A methionine sat at the heart of this site, on a helix flanked by acidic side chains, with a small beta hairpin nearby. It belonged to our target, a winged helix-turn-helix transcriptional regulator from an Anaerolineae bacterium. Every structure and binding effect here came from a model, and none should be taken as an experimental finding.

The target sequence: MEDLSHSDAERQADIFSVLSNPKRILILRALAEGELSVGDVAQMVDISMQNASHHLRLMKDKGILIRHRKGQSIFYQIAAPEIVAGILEMDPDPAELKDE

The starting nanobody, numbered sequentially along its chain: QVQLVESGGGLVQPGGSLRLSCAASGFTFRILGYGWYRQAPGKQRELVARFTNVGIITYADSVKGRFTISGDNAKNTVYLQMNSLKPEDTAVYYCNAIAAGGSGYGGSPDYWGQGTQVTVSS

The two are predicted to dock like this:
């Protein structure tokens, strides 16, 4: 970790700030199989359009999601699939064994 | 062509059980979840149970603890286990599919089955 820059630590902290909210974890699960519109996310996570838009914008601003337009709809997709895959497969057990 | 086919309805005594099934086929777009609704004569259609593919499950207060929604997303099939049935549960039960980008978002789902009758009487 001695090669880790200060900006890398800030990016890691931003990722963990996204993980601190169960609704944003559900949004990641919803987007795991492809992009969705704001309305589709709101339906899948059972939240208001305004609440979904807020979370999606926050996650985009943190670099977790990217946003693009298809016709008249705004769609979101995962920008960092390697990090999200690890989160979605994570066992809540905090212990981890490693070879040394 | 998109189809939702309900089965498992029938006549049952109070306190009895029924298991409804809904088979979905013909979808060419992503399904976000499923629901069960019911409509008694002279009444508005009401939500009974709904789940979304991220694991959100919602029940009407009148069926909590008695009904269980479940599904097999790989088989596009949804179930409603109905226990401790009451005469008030008598209705036509409809399966509904929640589709990505469909025109019915916001509480008017685009895809409905034809319904299956459930009658609870002594």
């Amino acid at each position: 970790m001695e090669d880790l820059s200060h900006s890398d630590a800030e990016r890691q902290a931003d990722i963990f700030s996204v993980l601190s909210n169960p609704k944003r974890i559900l949004i990641l699960r919803a987007l795991a199989e492809g992009e969705l519109s704001v309305g589709d996310v709101a339906q899948m996570v059972d939240i208001s359009m305004q609440n979904a838009s807020h979370h999606l914008r926050l996650m985009k601003d943190k670099g977790i999601l990217i946003r693009h337009r298809k016709g008249q709809s705004i769609f979101y997709q995962i920008a960092a699939p390697e990090i999200v895959a690890g989160i979605l497969e994570m066992d809540p057990d905090p212990a981890e064994l490693k070879d040394e | 062509q998109v189809q939702l086919v309900e089965s498992g309805g029938g006549l049952v005594q109070p306190g009895g059980s029924l298991r409804l099934s809904c088979a979905a086929s013909g979808f060419t777009f992503r399904i976000l979840g499923y629901g069960w609704y019911r409509q008694a004569p002279g009444k508005q259609r009401e939500l009974v149970a709904r789940f979304t593919n991220v694991g959100i499950i919602t029940y009407a207060d009148s069926v909590k603890g008695r009904f269980t929604i479940s599904g097999d997303n790989a088989k596009n099939t949804v179930y409603l286990q109905m226990n401790s049935l009451k005469p008030e549960d008598t209705a036509v039960y409809y399966c509904n599919a929640i589709a990505a980008g469909g025109s019915g978002y916001g509480g008017s789902p685009d895809y409905w089955g034809q319904g299956t009758q459930v009658t609870v009487s002594s």

At the outset, the binder's Leu32, Thr52 and Val54 surrounded that methionine, the target's Met44, and the binder's Arg50 formed a salt bridge with the target's Asp46. Substitutions were always on the binder, and each round built on the current lead.

## Round 1: CDR1 and CDR3

In silico, Leu32Lys/Ala100Ile/Gly101Asn/Tyr105Phe sharply lowered affinity. Leu32 had rested against the target's Asp40 and Met44, and the Gly101 backbone had hydrogen-bonded to Asp40. The variant could not be placed reliably. Lysine may have been a poor neighbour for methionine, but any of the changes could have been responsible.

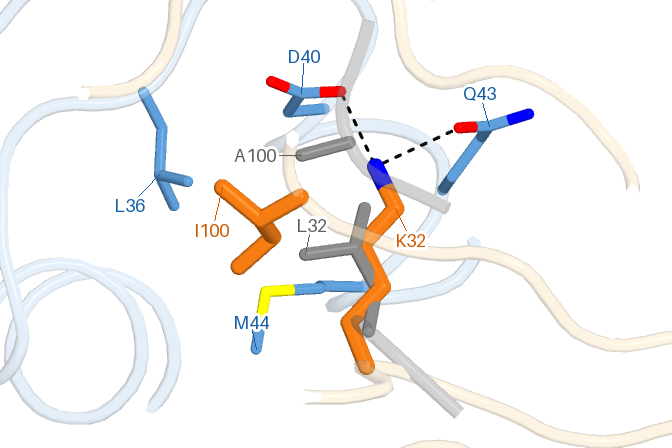
Leu32Lys and Ala100Ile near the target's Leu36, Asp40, Gln43 and Met44, with old side chains gray, new ones orange and target residues blue. In every panel, a dashed line is a polar contact in that particular model; the text goes by what most predictions agree on, which may be fewer bonds.

## Round 2: Positions 105 and 108

Versus the current lead, still the starting design, Tyr105Gly/Ser108Pro was predicted to bind about equally well. Neither original residue had a lasting contact. Gly105 only grazed the target's Gln43 and Pro108 found no partner, so the pair was left behind.

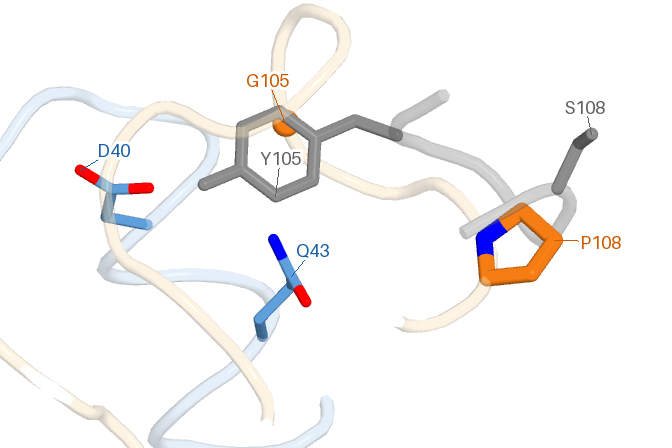
Tyr105Gly and Ser108Pro near the target's Asp40 and Gln43.

## Round 3: Positions 34 and 100

With Tyr34Thr/Ala100Lys, modelled affinity decreased. Position 34 had no stable contact either way. Ala100 had brushed the target's Asp40, whereas Lys100 lay against its Leu36, and the binder shifted. The added packing did not explain the loss, though the shift may have contributed.

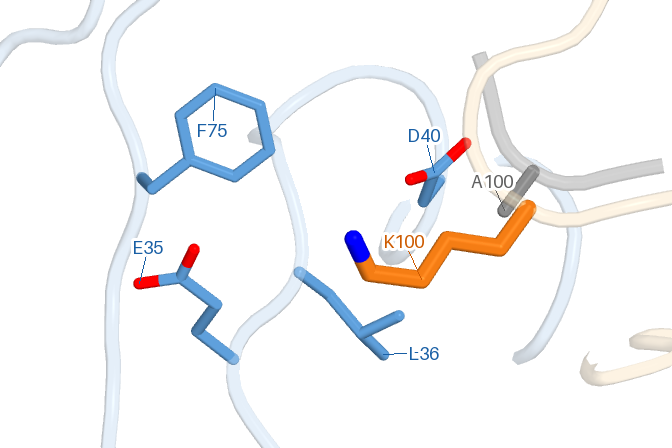
Ala100Lys among the target's Glu35, Leu36, Asp40 and Phe75.

## Round 4: CDR2

In the calculations, Thr52Asp/Val54Leu cut affinity severely. Thr52 had packed against the target's Met44 and hydrogen-bonded to its backbone, while Val54 had nestled among Leu26, Arg29, Ala30 and Met44. No dependable complex emerged. Aspartate cannot ordinarily donate that bond to a carbonyl, and leucine may have fitted the hollow badly.

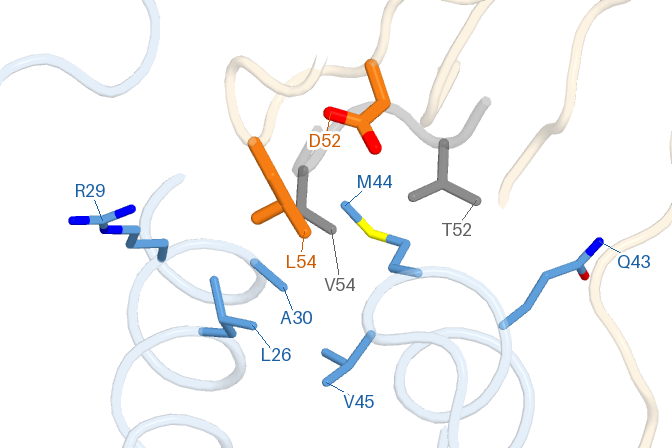
Thr52Asp and Val54Leu near the target's Leu26, Arg29, Ala30 and Met44.

## Round 5: Positions 98 and 100

Against the current lead, Ile98Val/Ala100Ser was expected to bind about as well. The binder shifted, Val98 settled closer against the target's Gln43, and Ser100 and Ser108 both hydrogen-bonded to its Asp40. These additions brought no clear benefit, and the substitutions were not kept.

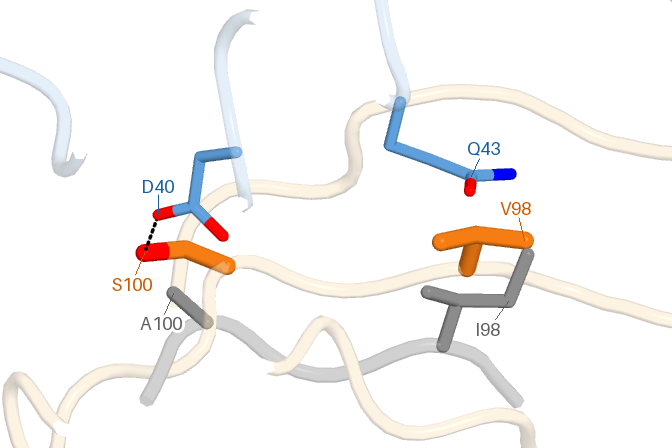
Ile98Val and Ala100Ser beside the target's Asp40 and Gln43.

## Round 6: Aromatics in CDR1

For Arg30Phe/Leu32Trp, computed affinity fell steeply. Arg30 had hydrogen-bonded to the backbone of the target's Ala30 and leaned on its Leu36. Phenylalanine could not supply that bond, and tryptophan may have crowded Leu32's place beside Met44, though the variant's position was too uncertain to tell.

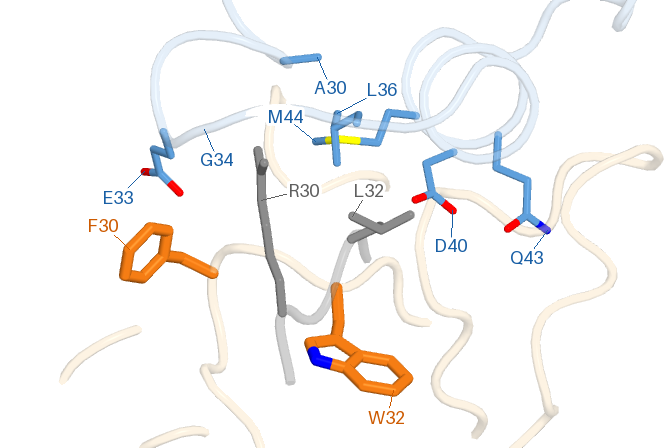
Arg30Phe and Leu32Trp, laid onto the earlier design's pose, near the target's Ala30, Leu36, Asp40 and Met44.

## Round 7: Positions 30 and 105

In silico, Arg30Ser/Tyr105Leu greatly weakened binding. Again the model found no convincing arrangement. Since Tyr105 had held no lasting contact, the likelier cause was losing the arginine's reach to the target's Ala30 and Leu36.

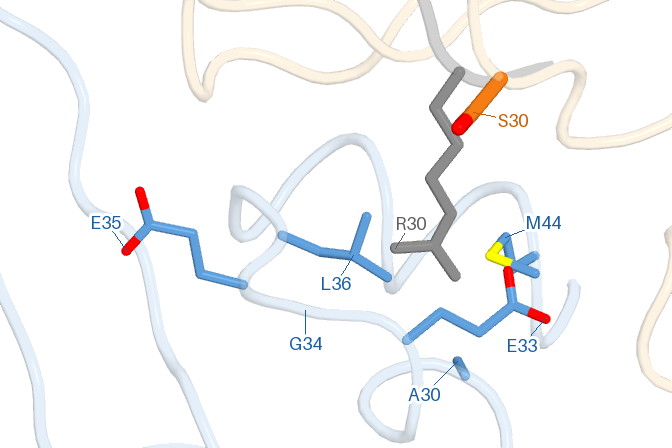
Arg30Ser near the target's Ala30, Glu33, Leu36 and Met44.

## Round 8: Position 33 and CDR3

Versus the current lead, Gly33Arg/Ala100Lys/Tyr105Gly/Ser108Pro was predicted to bind better, and it took over as lead. Where Gly33 had offered no contact, Arg33 hydrogen-bonded and packed with the target's Gln43. Lys100 lay along the target's Leu36 and Asp40, and Pro108 against its Gly39 and Gln43.

CDR3 also reached the hairpin: the backbones of Gly102 and Gly105 bonded to the target's Ser73, and Ser103 rested on its Lys70. Only Gly33Arg was untried, but the other substitutions now behaved differently, so the credit belonged to the combination.

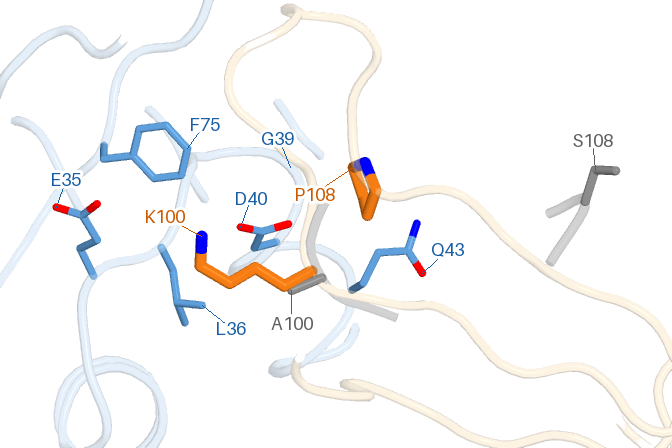
Ala100Lys and Ser108Pro near the target's Leu36, Gly39, Asp40 and Gln43.

## Round 9: The CDR3 glycines

With Gly102Phe/Gly104Glu, modelled affinity decreased. Phe102 kept the backbone bond to the target's Ser73, and Glu104, like the glycine, only skimmed Gln72. Gly105, however, lost its bond to Ser73, suggesting that the added side chains had disturbed the loop's shape.

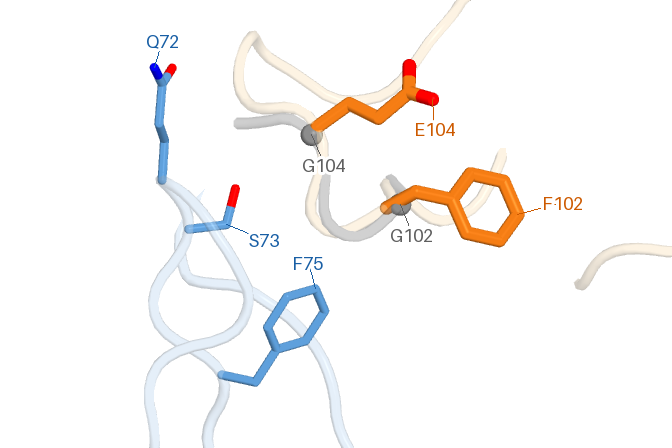
Gly102Phe and Gly104Glu beside the target's Gln72, Ser73 and Phe75.

## Round 10: Across the loops

In the model, Arg33Phe/Arg50Tyr/Ser103Gln/Pro108Tyr lowered affinity drastically. No trustworthy binding mode remained. The aromatics removed the arginines that had engaged the target's Gln43 and Asp46, while bulkier residues replaced Ser103 at the hairpin and Pro108 at Gly39. These effects could not be separated.

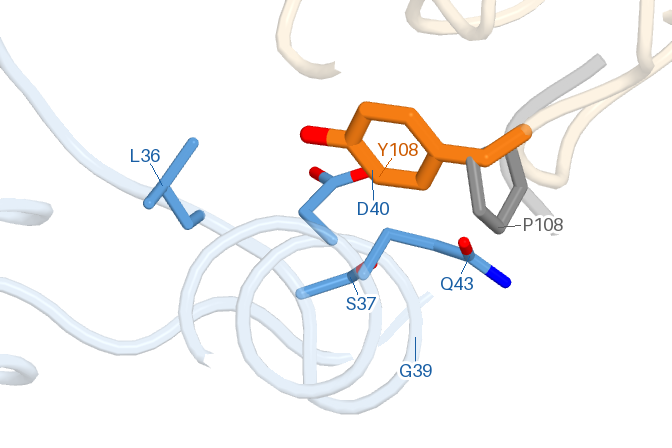
Pro108Tyr, laid onto the earlier design's pose, near the target's Gly39, Asp40 and Gln43.

## Round 11: Positions 30 and 101

Compared with the current lead, Arg30Thr/Gly101Tyr was expected to bind far worse. By now Arg30 also formed a salt bridge with the target's Glu33 and touched its Met44. Threonine lacked both the charge and the length, and tyrosine added bulk where Gly101 had met Asp40. The variant's docking was unresolved.

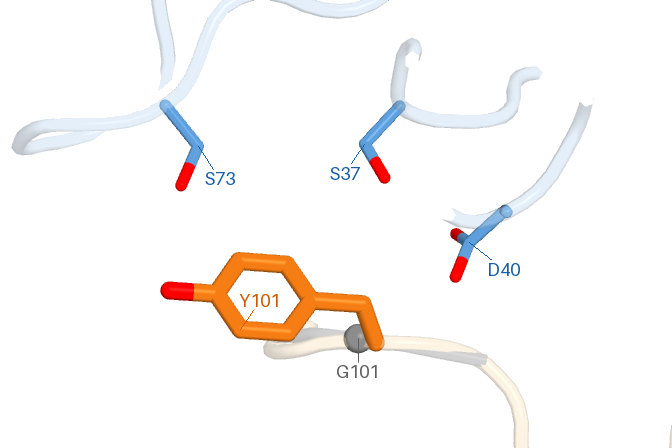
Gly101Tyr near the target's Ser37, Asp40 and Ser73.

## Round 12: Positions 34 and 101

With Tyr34Thr/Gly101Ser, computed affinity increased, and both were carried forward. Ser101 preserved the backbone bond to the target's Asp40 and added side-chain hydrogen bonds to Ser37 and Asp40, although Lys100 came away from Asp40. Thr34 still had no stable partner. The small hydroxyl was thus the plausible contributor, though it was never tested alone.

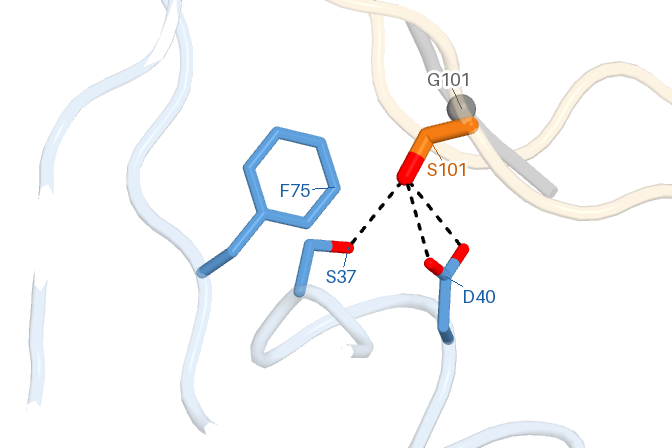
Gly101Ser beside the target's Ser37, Asp40 and Phe75.

## Round 13: Positions 29 and 53

In silico, Phe29Gly/Asn53Ala raised affinity, and this variant became the current lead. Position 29 had no lasting contact before or after, and position 53 merely brushed the target's Met44 in both. The contacts did not explain the gain.

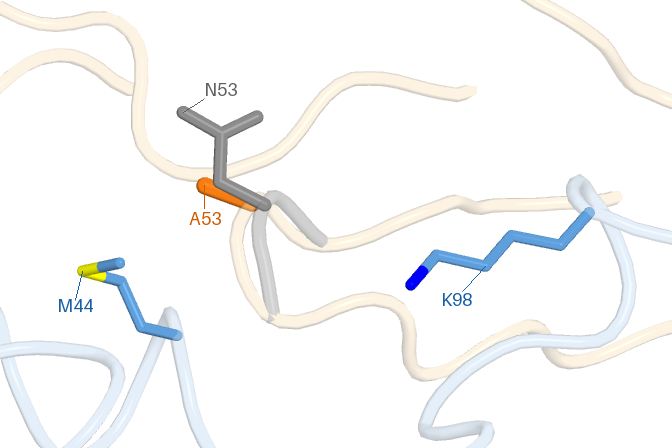
Asn53Ala near the target's Met44 and Lys98.

## Round 14: Positions 53 and 101

Versus the current lead, Ala53Ile/Ser101Tyr was predicted to bind much worse. Ile53 packed against the target's Met44, and Tyr101 reached its Ser73 and Phe75, but the serine's side-chain bonds to Ser37 and Asp40 disappeared. Arg30 also let go of the target's Ala30 and Met44, and Val54 of its Arg29. The extra bulk apparently displaced more useful contacts.

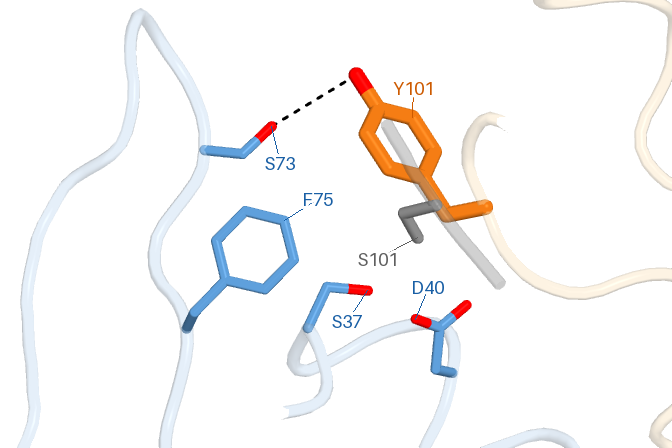
Ser101Tyr among the target's Ser37, Asp40, Ser73 and Phe75.

## Round 15: Positions 54 and 99

For Val54Trp/Ala99Asn, modelled affinity dropped sharply. The complex could not be modelled with confidence. Ala99 had only grazed the target's Asp40, so suspicion fell on tryptophan, probably too large for valine's hollow between Leu26 and Met44.

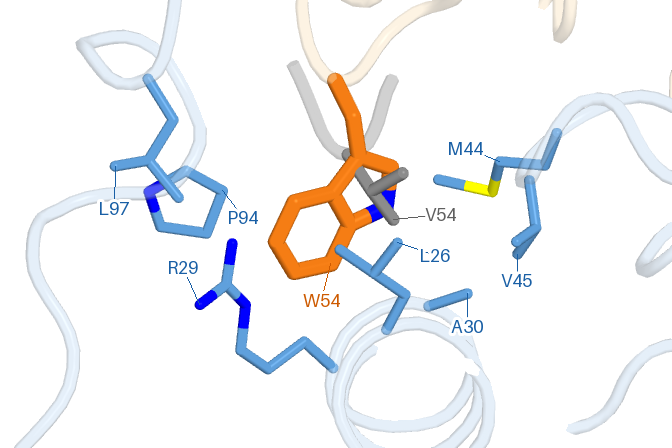
Val54Trp near the target's Leu26, Arg29, Ala30 and Met44.

## Round 16: Positions 30, 54, 102 and 103

In the calculations, Arg30Trp/Val54Asn/Gly102Pro/Ser103Asn greatly reduced affinity. Trp30 lay against the target's Glu33, Leu36 and Met44 without the arginine's salt bridge or hydrogen bond. Asn54 bonded to the target's Leu26 backbone but kept only Met44 of valine's packing partners. Pro102 and Asn103 lost their positions' backbone bonds to the hairpin.

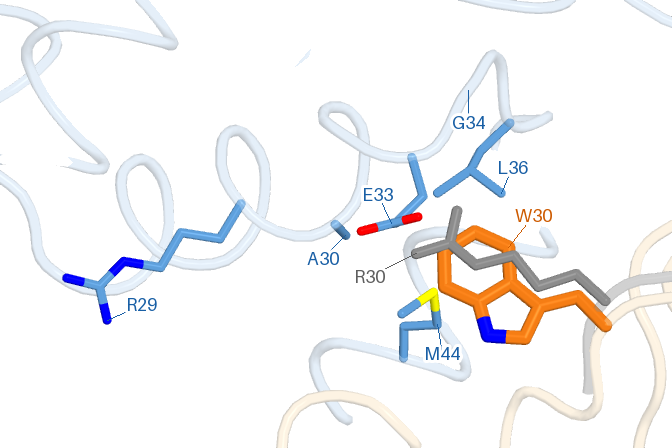
Arg30Trp near the target's Ala30, Glu33, Leu36 and Met44.

## Round 17: Position 58 and CDR3

Against the current lead, Thr58Asn/Ser101Pro/Ser103Thr/Gly105Leu was expected to bind far more weakly. Position 58 stayed at the fringe of the target's Asp46, but positions 101, 103 and 105 all lost contact, and Gly102 released the target's Ser73. Proline, with neither a hydroxyl nor a backbone NH, could not reproduce serine's bonds to Asp40.

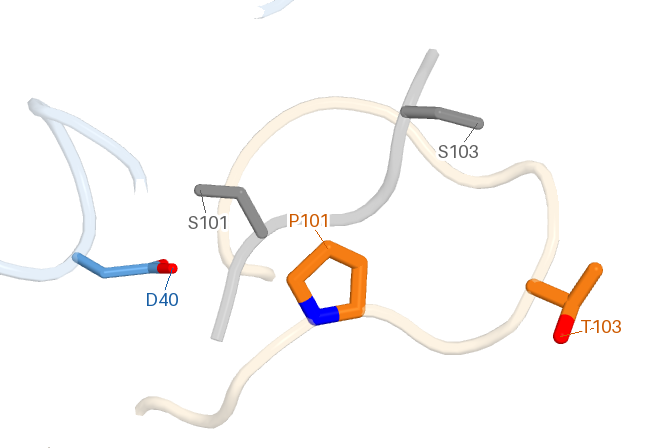
Ser101Pro and Ser103Thr near the target's Asp40, with the old binder laid onto the new pose.

## Round 18: Positions 101 and 104

With Ser101Lys/Gly104Gln, computed affinity decreased steeply. Lys101 lost the serine's bonds to the target's Ser37 and Asp40, and Gln104 only skimmed the hairpin. Lys100 gained a salt bridge with Asp40, but Gly102 and Ser103 lost their holds on the target's Ser73 and Lys70. Charge pairing apparently could not compensate for a displaced loop.

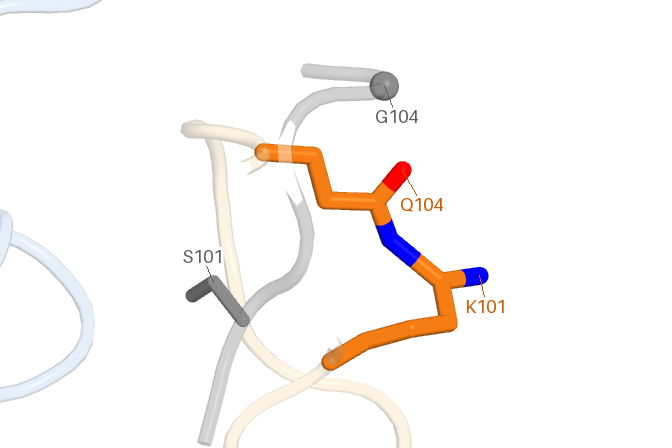
Ser101Lys and Gly104Gln, with the old binder laid onto the new pose and no target residue close enough to draw.

## What the target asked for

The best design came from round 13 and carried Phe29Gly/Gly33Arg/Tyr34Thr/Asn53Ala/Ala100Lys/Gly101Ser/Tyr105Gly/Ser108Pro. It was predicted to bind far better than the start, with a confidently modelled interface.

Its sequence: QVQLVESGGGLVQPGGSLRLSCAASGFTGRILRTGWYRQAPGKQRELVARFTAVGIITYADSVKGRFTISGDNAKNTVYLQMNSLKPEDTAVYYCNAIAKSGSGGGGPPDYWGQGTQVTVSS

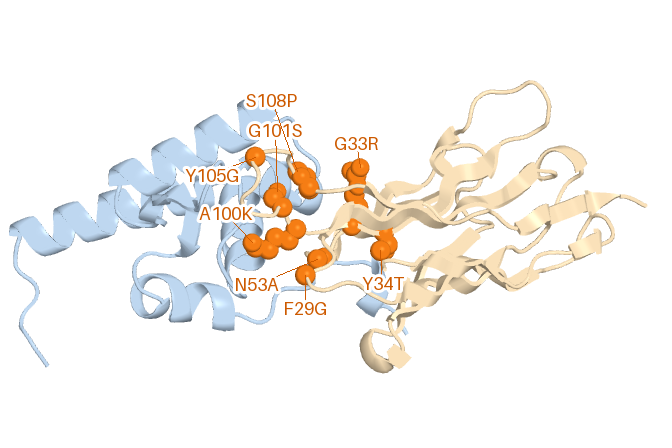
The whole final complex, with the target pale blue, the binder pale orange and side chains that differ from the start as orange spheres.

The predictions favored modestly sized binder residues around the target's Met44: hydrophobic Leu32, Val54 and Ile56, with Thr52 bonding to the backbone. Around them they favored arginines, at 30 for the target's Glu33 and Ala30 backbone, at 33 for Gln43 and Asp46, and at 50 for Asp46.

In CDR3, they favored Lys100 along the target's Glu35 and Leu36, a small hydroxyl at 101 for Ser37 and Asp40, and Pro108 against Gly39 and Gln43. Glycines and serine from 102 to 105 seemed to let the backbone meet the hairpin at Gln72 and Ser73.

Because substitutions always came in groups, these preferences remained inferences. The predictions argued against replacing Arg30 or Val54, putting proline or anything larger than serine at 101, and adding bulk to the tip of CDR3.